Designing a minibinder against ribosome-binding factor A

The target is bacterial ribosome-binding factor A: MVTGGGKRATRVAELLREQIALILLHKSHDPRLKGLTVTGVEMSPDLKQARVFYLLREGADGEQVRTALKKALGFIKQELAREHLLRVMPEFFFLPDTGLDKAARLEELLHSLEVPESEKEPKG

The starting design is a 66-residue minibinder: SNPSMANMSEEEASEYYHRRRYAAYIRMRIRQTRALINSGKYSERTVANYKLKLRVLLAALREAEQ

Modelled complex:
Amino acid sequence: MVTGGGKRATRVAELLREQIALILLHKSHDPRLKGLTVTGVEMSPDLKQARVFYLLREGADGEQVRTALKKALGFIKQELAREHLLRVMPEFFFLPDTGLDKAARLEELLHSLEVPESEKEPKG
Amino acid sequence: SNPSMANMSEEEASEYYHRRRYAAYIRMRIRQTRALINSGKYSERTVANYKLKLRVLLAALREAEQ
């Protein structure tokens, strides 16, 4: 029976999600990571592993993003260490949020409901 | 009731996590859409469009939570 560890892992995951998102938004200059959304982080109970889930912006190349994240990992860890948020830096795994493939499809559906330019006003 | 991930295989836990993520995304979009509707900044036609999107979002949330 596991107790206590789940709440701490959840709290750390929420903190990491926020901090990684801020680092990518404000401190990364890699255009391949522009518009990337960090949708969640899952921590192992021992806090040694962090799965970081992300959603691509429209039109982004998943392989380029994966490559860019791999190259940025050292920088991300360095920035996280400067914040003194973690006693031990976890091993990070960046994964596309496949559960949010539905979110991307939902956004396409919502976009299809917008008034097209050819109908920017009633014809009369 | 079940402790959430403690009684699941890794694949079940991952599916559960992703489903929760999708529902949370929809709820965020609902909040945003309602804020736009209530902002007072948009024409009746634009507000009607947001209300259509809201109906789609509410249906999607019901589906995600089934």

Every structure and every change in binding described here is a computed prediction, not a measurement.

The first design swaps binder histidine 18 to serine and tyrosine 22 to leucine, both in helix 2, and it is predicted to bind better than the start. His18 lay against the target's Phe53 and Gly99 and hydrogen bonded to Asp97, whereas Ser18 bonds to target Thr98, including its backbone. Leu22 keeps the tyrosine's contacts with target Lys102 and Ala103, while binder Ile26 takes over at Leu106. Binder Ser14 also gains a bond to the backbone of target Pro96. Smaller side chains may let the helix settle more closely, though neither swap can be credited alone. This design becomes the baseline.

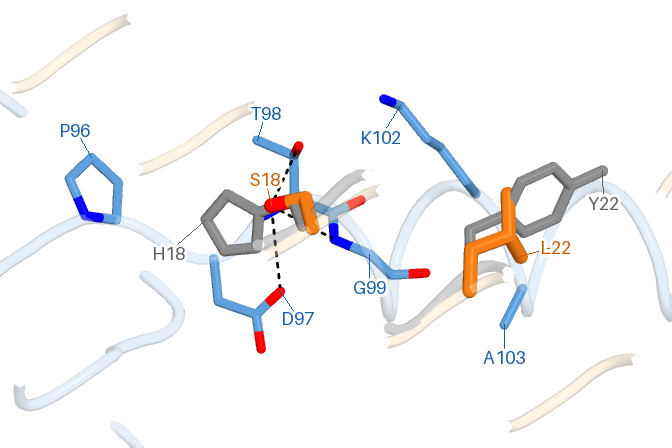
Histidine 18 to serine and tyrosine 22 to leucine near target Thr98, Lys102 and Ala103, with old side chains gray, new ones orange and target residues blue. These views use one predicted model apiece and draw its polar contacts as dashes; some don't hold up in repeat predictions, and the text doesn't count them.

Swapping arginine 29 to alanine in helix 2 and lysine 41 to glycine in a loop has a negative predicted effect. Arg29 formed a salt bridge with target Glu107, which alanine cannot replace, and several helix 3 contacts disappear too. Gly41 retains the backbone hydrogen bond to target Lys123, so the lost bridge is the likelier cause. The baseline stays.

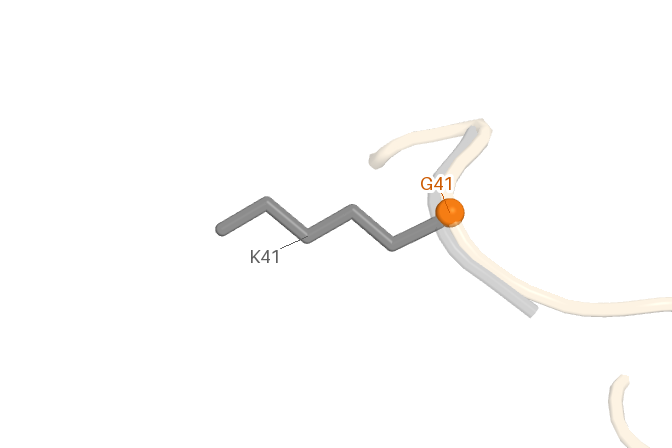
Lysine 41 to glycine, with no target residue near enough to draw.

Changing arginine 21 to tyrosine in helix 2, along with lysine 41 to arginine, is predicted to be tolerated. Arg21 bonded to the backbone of target Thr39 and paired with Asp97; the tyrosine instead rests against Gly99 and Leu100. Arg41 only grazes target Lys123. New packing may offset the lost polar bonds, but an even trade does not replace the baseline.

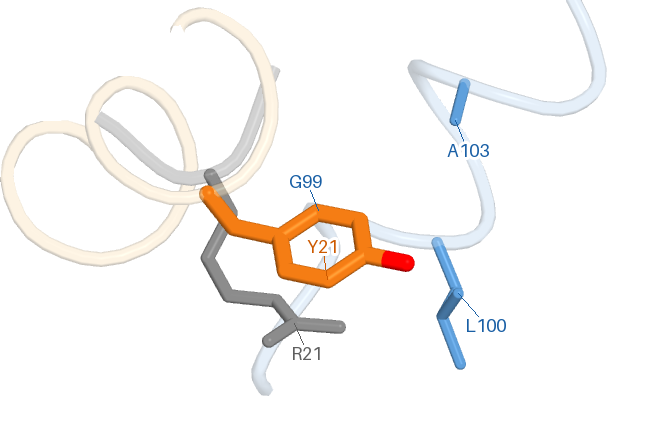
Arginine 21 to tyrosine beside target Gly99, Leu100 and Ala103.

With alanine 6 to isoleucine in helix 1, arginine 20 to phenylalanine in helix 2 and arginine 29 to lysine, the design is expected to be a weaker binder and is set aside. It cannot be placed reliably on the target, so only the old contacts are informative. Ala6 hardly reached target Arg51, but Arg20 paired with target Glu42, a bridge phenylalanine cannot make. Lysine keeps the charge at 29, though with less reach than arginine.

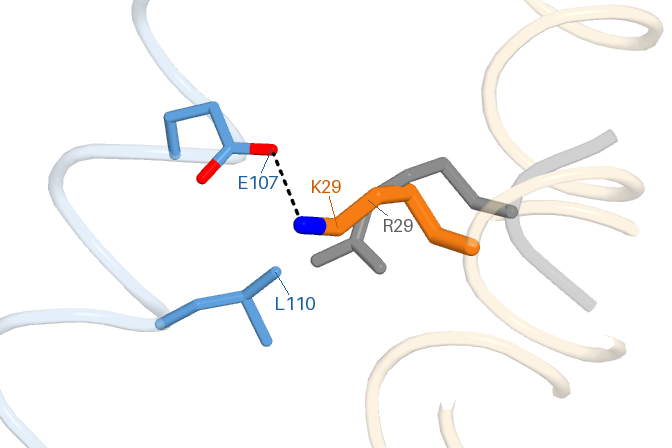
Arginine 29 to lysine near target Glu107 and Leu110.

The pairing of arginine 21 to leucine with arginine 29 to alanine is predicted to be severely damaging, and it is dropped. Its placement is uncertain, but the bridges to target Asp97 and Glu107 both become impossible. The outcome is worse than in the earlier Ala29 design, which suggests that Leu21 adds a cost of its own.

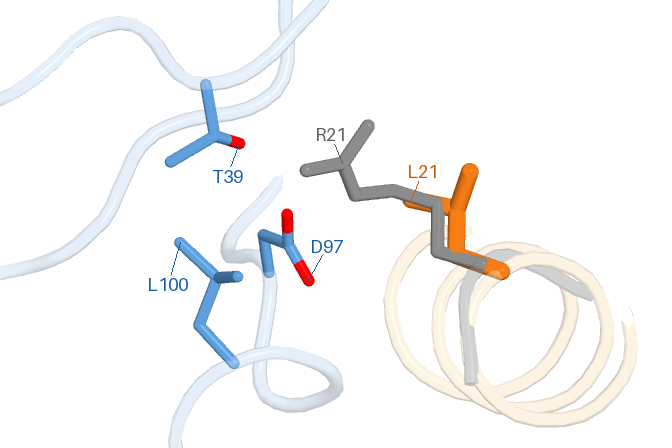
Arginine 21 to leucine, overlaid on the baseline pose near target Thr39, Asp97 and Leu100.

Arginine 29 to histidine, together with leucine 52 to isoleucine in helix 3, has a strongly negative predicted effect and is not kept. No dependable complex emerges. Histidine is short and mostly neutral, a poor substitute opposite target Glu107, and isoleucine's branching near the backbone could disturb the contact Leu52 made with target Leu113.

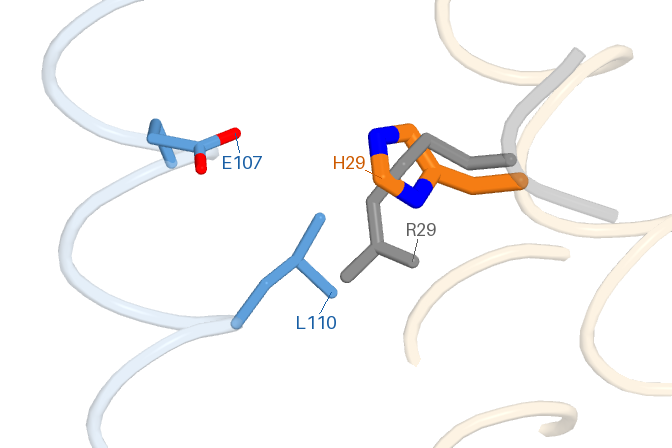
Arginine 29 to histidine near target Glu107 and Leu110.

A design with arginine 29 to glutamate and, in helix 3, lysine 53 to tyrosine is predicted to bind worse, leaving the baseline in place. The new contacts cannot be trusted, but Glu29 would face target Glu107 with a like charge. Lys53 lay along target Leu110 and paired with Glu114, so a second salt bridge is surrendered as well.

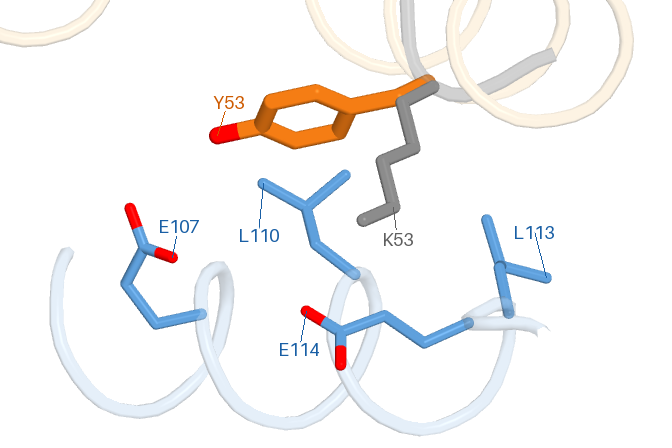
Lysine 53 to tyrosine, overlaid on the baseline pose near target Leu110, Leu113 and Glu114.

Swapping leucine 22 to valine and lysine 53 to asparagine also gives an expected weaker binder, which is discarded. With no reliable pose, the explanation is tentative. Valine may fall short of target Lys102 and Ala103, while asparagine offers neither a long carbon chain for Leu110 nor a charge for Glu114.

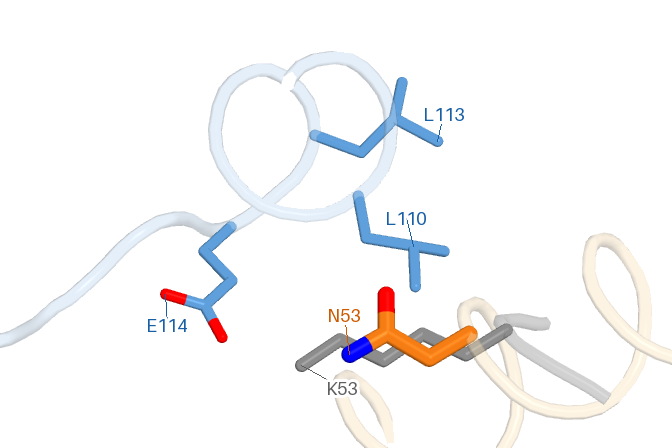
Lysine 53 to asparagine near target Leu110, Leu113 and Glu114.

Three helix 2 swaps, glutamate 10 to glutamine, arginine 21 to leucine and leucine 22 to arginine, are predicted to be highly damaging, and none is retained. The binder's position is again unresolved. Gln10 cannot keep the salt bridge to target Arg66, Leu21 cannot pair with Asp97, and Arg22 would bring a positive charge close to Lys102.

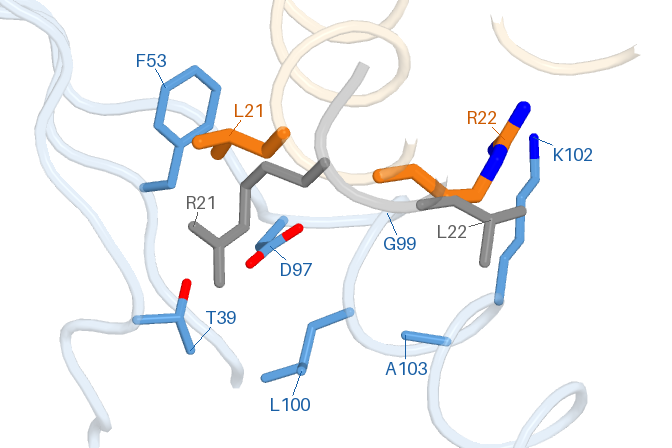
Leucine 22 to arginine and arginine 21 to leucine near target Asp97, Lys102 and Ala103.

Glutamate 15 to asparagine in helix 2 and leucine 57 to alanine in helix 3 leave predicted binding about the same. The Glu15 bridge to target Lys102 and the Leu57 contact with target Leu110 both vanish. However, binder Arg29 now reaches Leu110 and Arg21 pairs with target Glu42, which may compensate. The baseline is unchanged.

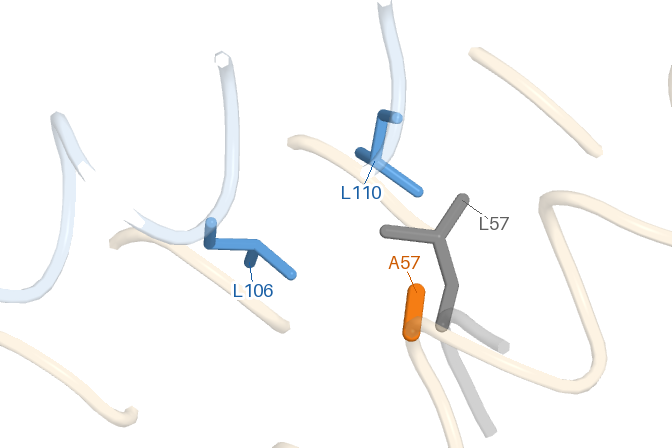
Leucine 57 to alanine near target Leu106 and Leu110.

For methionine 5 to glutamate in helix 1 and threonine 46 to tyrosine in helix 3, the predicted effect is neutral, so the baseline stands. Met5 touched target Arg51 and made a backbone hydrogen bond with it, whereas Glu5 just brushes Ser44. Tyr46 exchanges a bond to the backbone of target Glu119 for contacts with Val115 and Lys120. These outer parts of the interface seem adaptable.

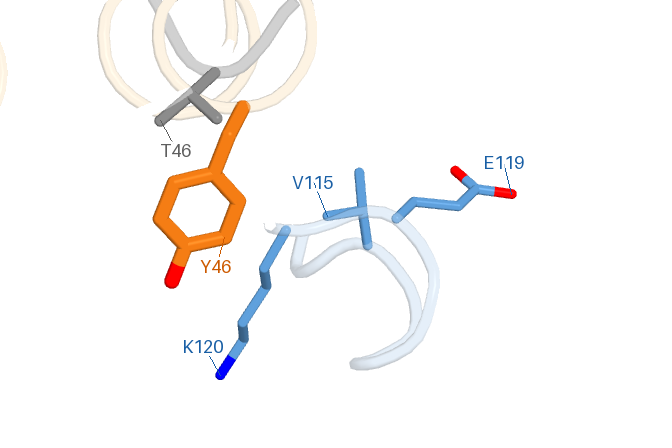
Threonine 46 to tyrosine beside target Val115, Glu119 and Lys120.

Swapping glutamate 10 to methionine and, in helix 3, alanine 60 to glycine is predicted to be tolerated, without displacing the baseline. Met10 still touches target Leu95 but gives up the Arg66 bridge, and Gly60 loses contact with target Leu106. Neither lost interaction appears essential.

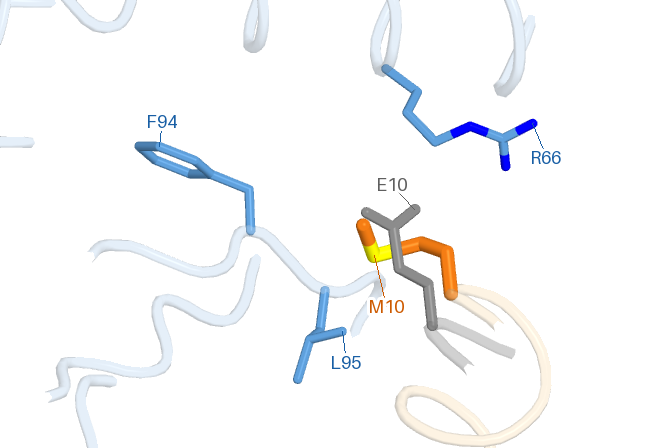
Glutamate 10 to methionine near target Arg66, Phe94 and Leu95.

Combining arginine 20 to leucine, leucine 22 to glycine and arginine 29 to leucine gives a design expected to be a much weaker binder, and it goes no further. No credible pose is found. The swaps remove the partners of target Glu42 and Glu107, and glycine both empties the space beside Ala103 and tends to destabilize helices.

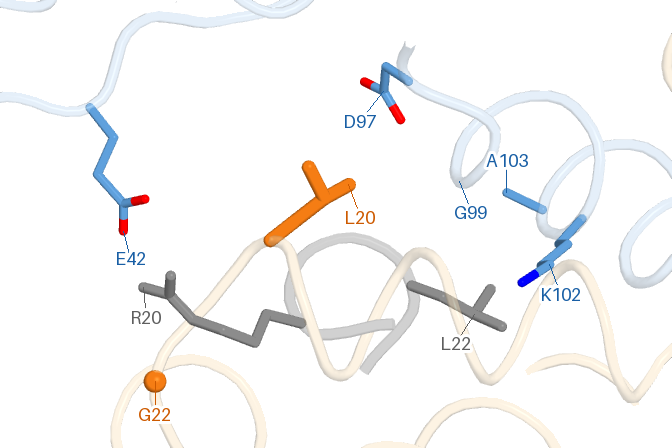
Arginine 20 to leucine and leucine 22 to glycine, overlaid on the baseline pose near target Glu42, Lys102 and Ala103.

Tyrosine 25 to phenylalanine in helix 2 and tyrosine 42 to phenylalanine in a loop make little predicted difference, and the baseline remains. Phe25 loses the hydrogen bond to target Glu107 but still lies against that residue and Ala103, suggesting that the ring matters more than the hydroxyl. Phe42 lets go of target Pro122 at no evident cost.

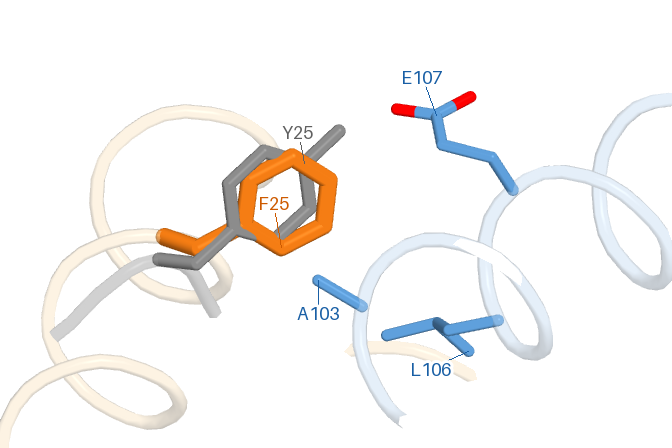
Tyrosine 25 to phenylalanine near target Ala103, Leu106 and Glu107.

The design with serine 18 to tyrosine, lysine 41 to glutamate and threonine 46 to tryptophan is predicted to bind far worse and is rejected. Its docking is unreliable. A large ring may not fit where Ser18 bonded to target Thr98, but the charge reversal at 41, near target Lys123, or the bulk at 46, near Glu119, could also contribute.

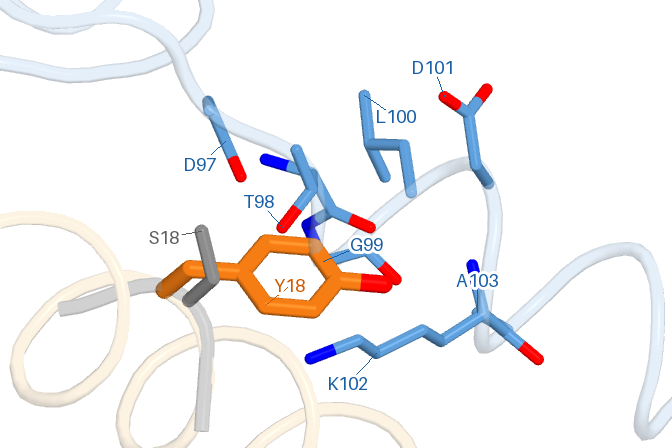
Serine 18 to tyrosine, overlaid on the baseline pose near target Asp97, Thr98 and Gly99.

Alanine 6 to tyrosine with serine 18 to lysine has a negative predicted effect, so the baseline holds. Tyr6 gains contact with target Phe93, and Lys18 still bonds to Thr98, but no longer to its backbone. The binder also loses contacts with target Arg51, Pro122 and Lys123. This fits a preference for a small residue at 18, although Tyr6 may share the blame.

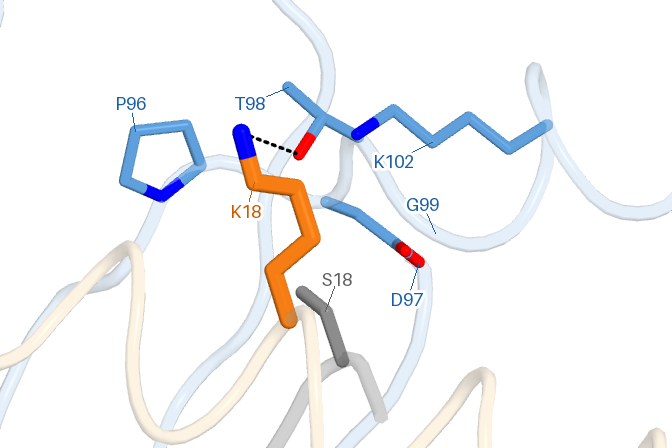
Serine 18 to lysine near target Asp97, Thr98, Gly99 and Lys102.

Swapping alanine 24 to glutamate in helix 2 and leucine 57 to methionine is predicted to be strongly advantageous, and this becomes the baseline. Neither residue at 24 makes steady contact with the target, and Met57 meets target Leu110 as leucine did. Binder Ser18 adds contact with target Lys102, while Ala60 loses its contact with Leu106. Flexible methionine may fit more comfortably, but the contacts do not explain so large a gain.

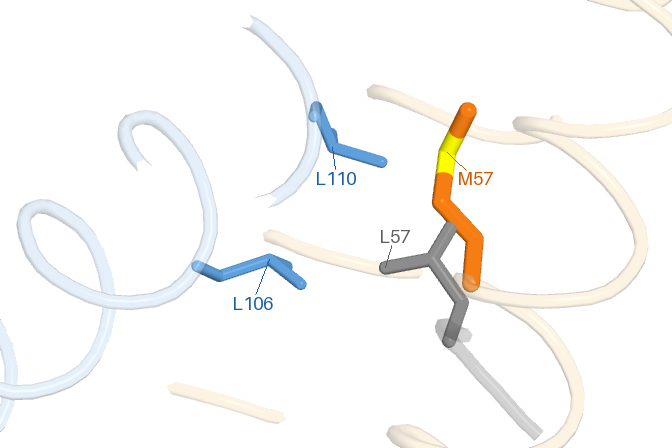
Leucine 57 to methionine near target Leu106 and Leu110.

Against this baseline, tyrosine 25 to histidine, threonine 46 to valine and glutamate 63 to lysine in helix 3 yield an expected weaker binder, which is not adopted. His25 keeps tyrosine's contacts with target Ala103 and Glu107, including the hydrogen bond. Val46 touches target Glu119 but no longer bonds to its backbone, and position 63 stays clear of the target. Binder Ser14, Ser18 and Arg21 each lose some packing, yet no single cause stands out.

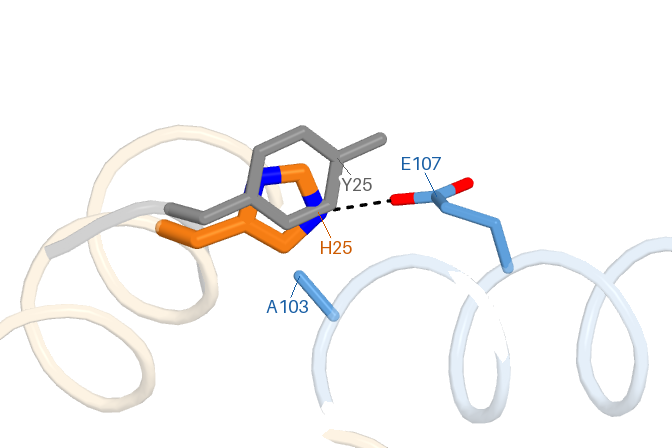
Tyrosine 25 to histidine beside target Ala103 and Glu107.

With proline 3 to serine in helix 1, tyrosine 16 to arginine in helix 2 and alanine 60 to serine, the design is predicted to bind far better and becomes the baseline. Tyr16 had no stable contact, whereas Arg16 forms a salt bridge with target Glu42, despite the like charge of target Arg51 nearby. Binder Tyr17 gains a bond to the backbone of target Gly40. Ser3 makes no lasting contact and Ser60 only skims target Leu106, so the new bridge is a plausible explanation, though it is not tested alone.

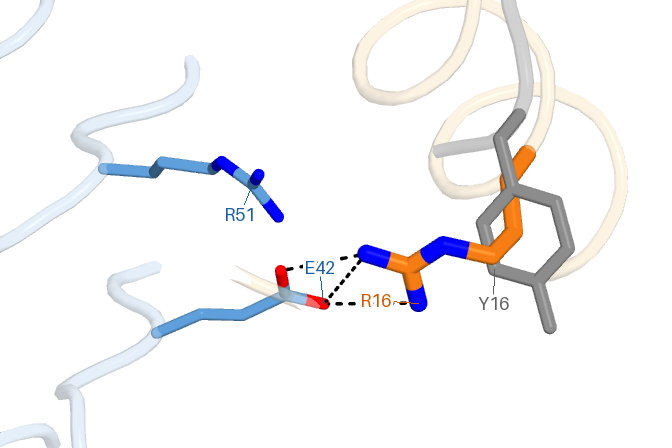
Tyrosine 16 to arginine near target Glu42 and Arg51.

The best design overall carries Ser3, Arg16, Ser18, Leu22, Glu24, Met57 and Ser60. Its interface is modelled with confidence, and it is predicted to bind far better than the start.

Its sequence is: SNSSMANMSEEEASERYSRRRLAEYIRMRIRQTRALINSGKYSERTVANYKLKLRVMLASLREAEQ

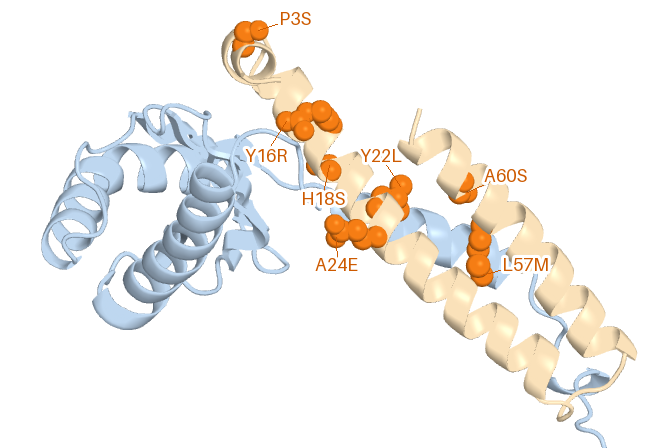
The final complex, with the target pale blue, the binder pale orange and side chains that differ from the start as orange spheres.

For this target, the predictions favor positive side chains facing its acidic residues: binder Arg16 and Arg20 at Glu42, Arg21 at Asp97, Arg29 at Glu107 and Lys53 at Glu114. Every design that replaces Arg20, Arg29 or Lys53 is predicted to bind worse, though always alongside other swaps. Position 21 appears to accept tyrosine, while both designs with leucine there fare badly.

The predictions also favor a small hydrogen-bonding residue at binder position 18 against target Thr98, leucine at 22 against Lys102 and Ala103, and tyrosine or phenylalanine at 25. Binder Ile26, Leu52, Val56 and Met57 supply nonpolar cover for the target helix bearing Leu106, Leu109, Leu110 and Leu113. Positions 5, 10, 15, 42 and 60 look more forgiving. The changes to avoid, on these predictions, are bulk at 18, a shorter or charged side chain at 22, and above all giving up the arginine opposite Glu107.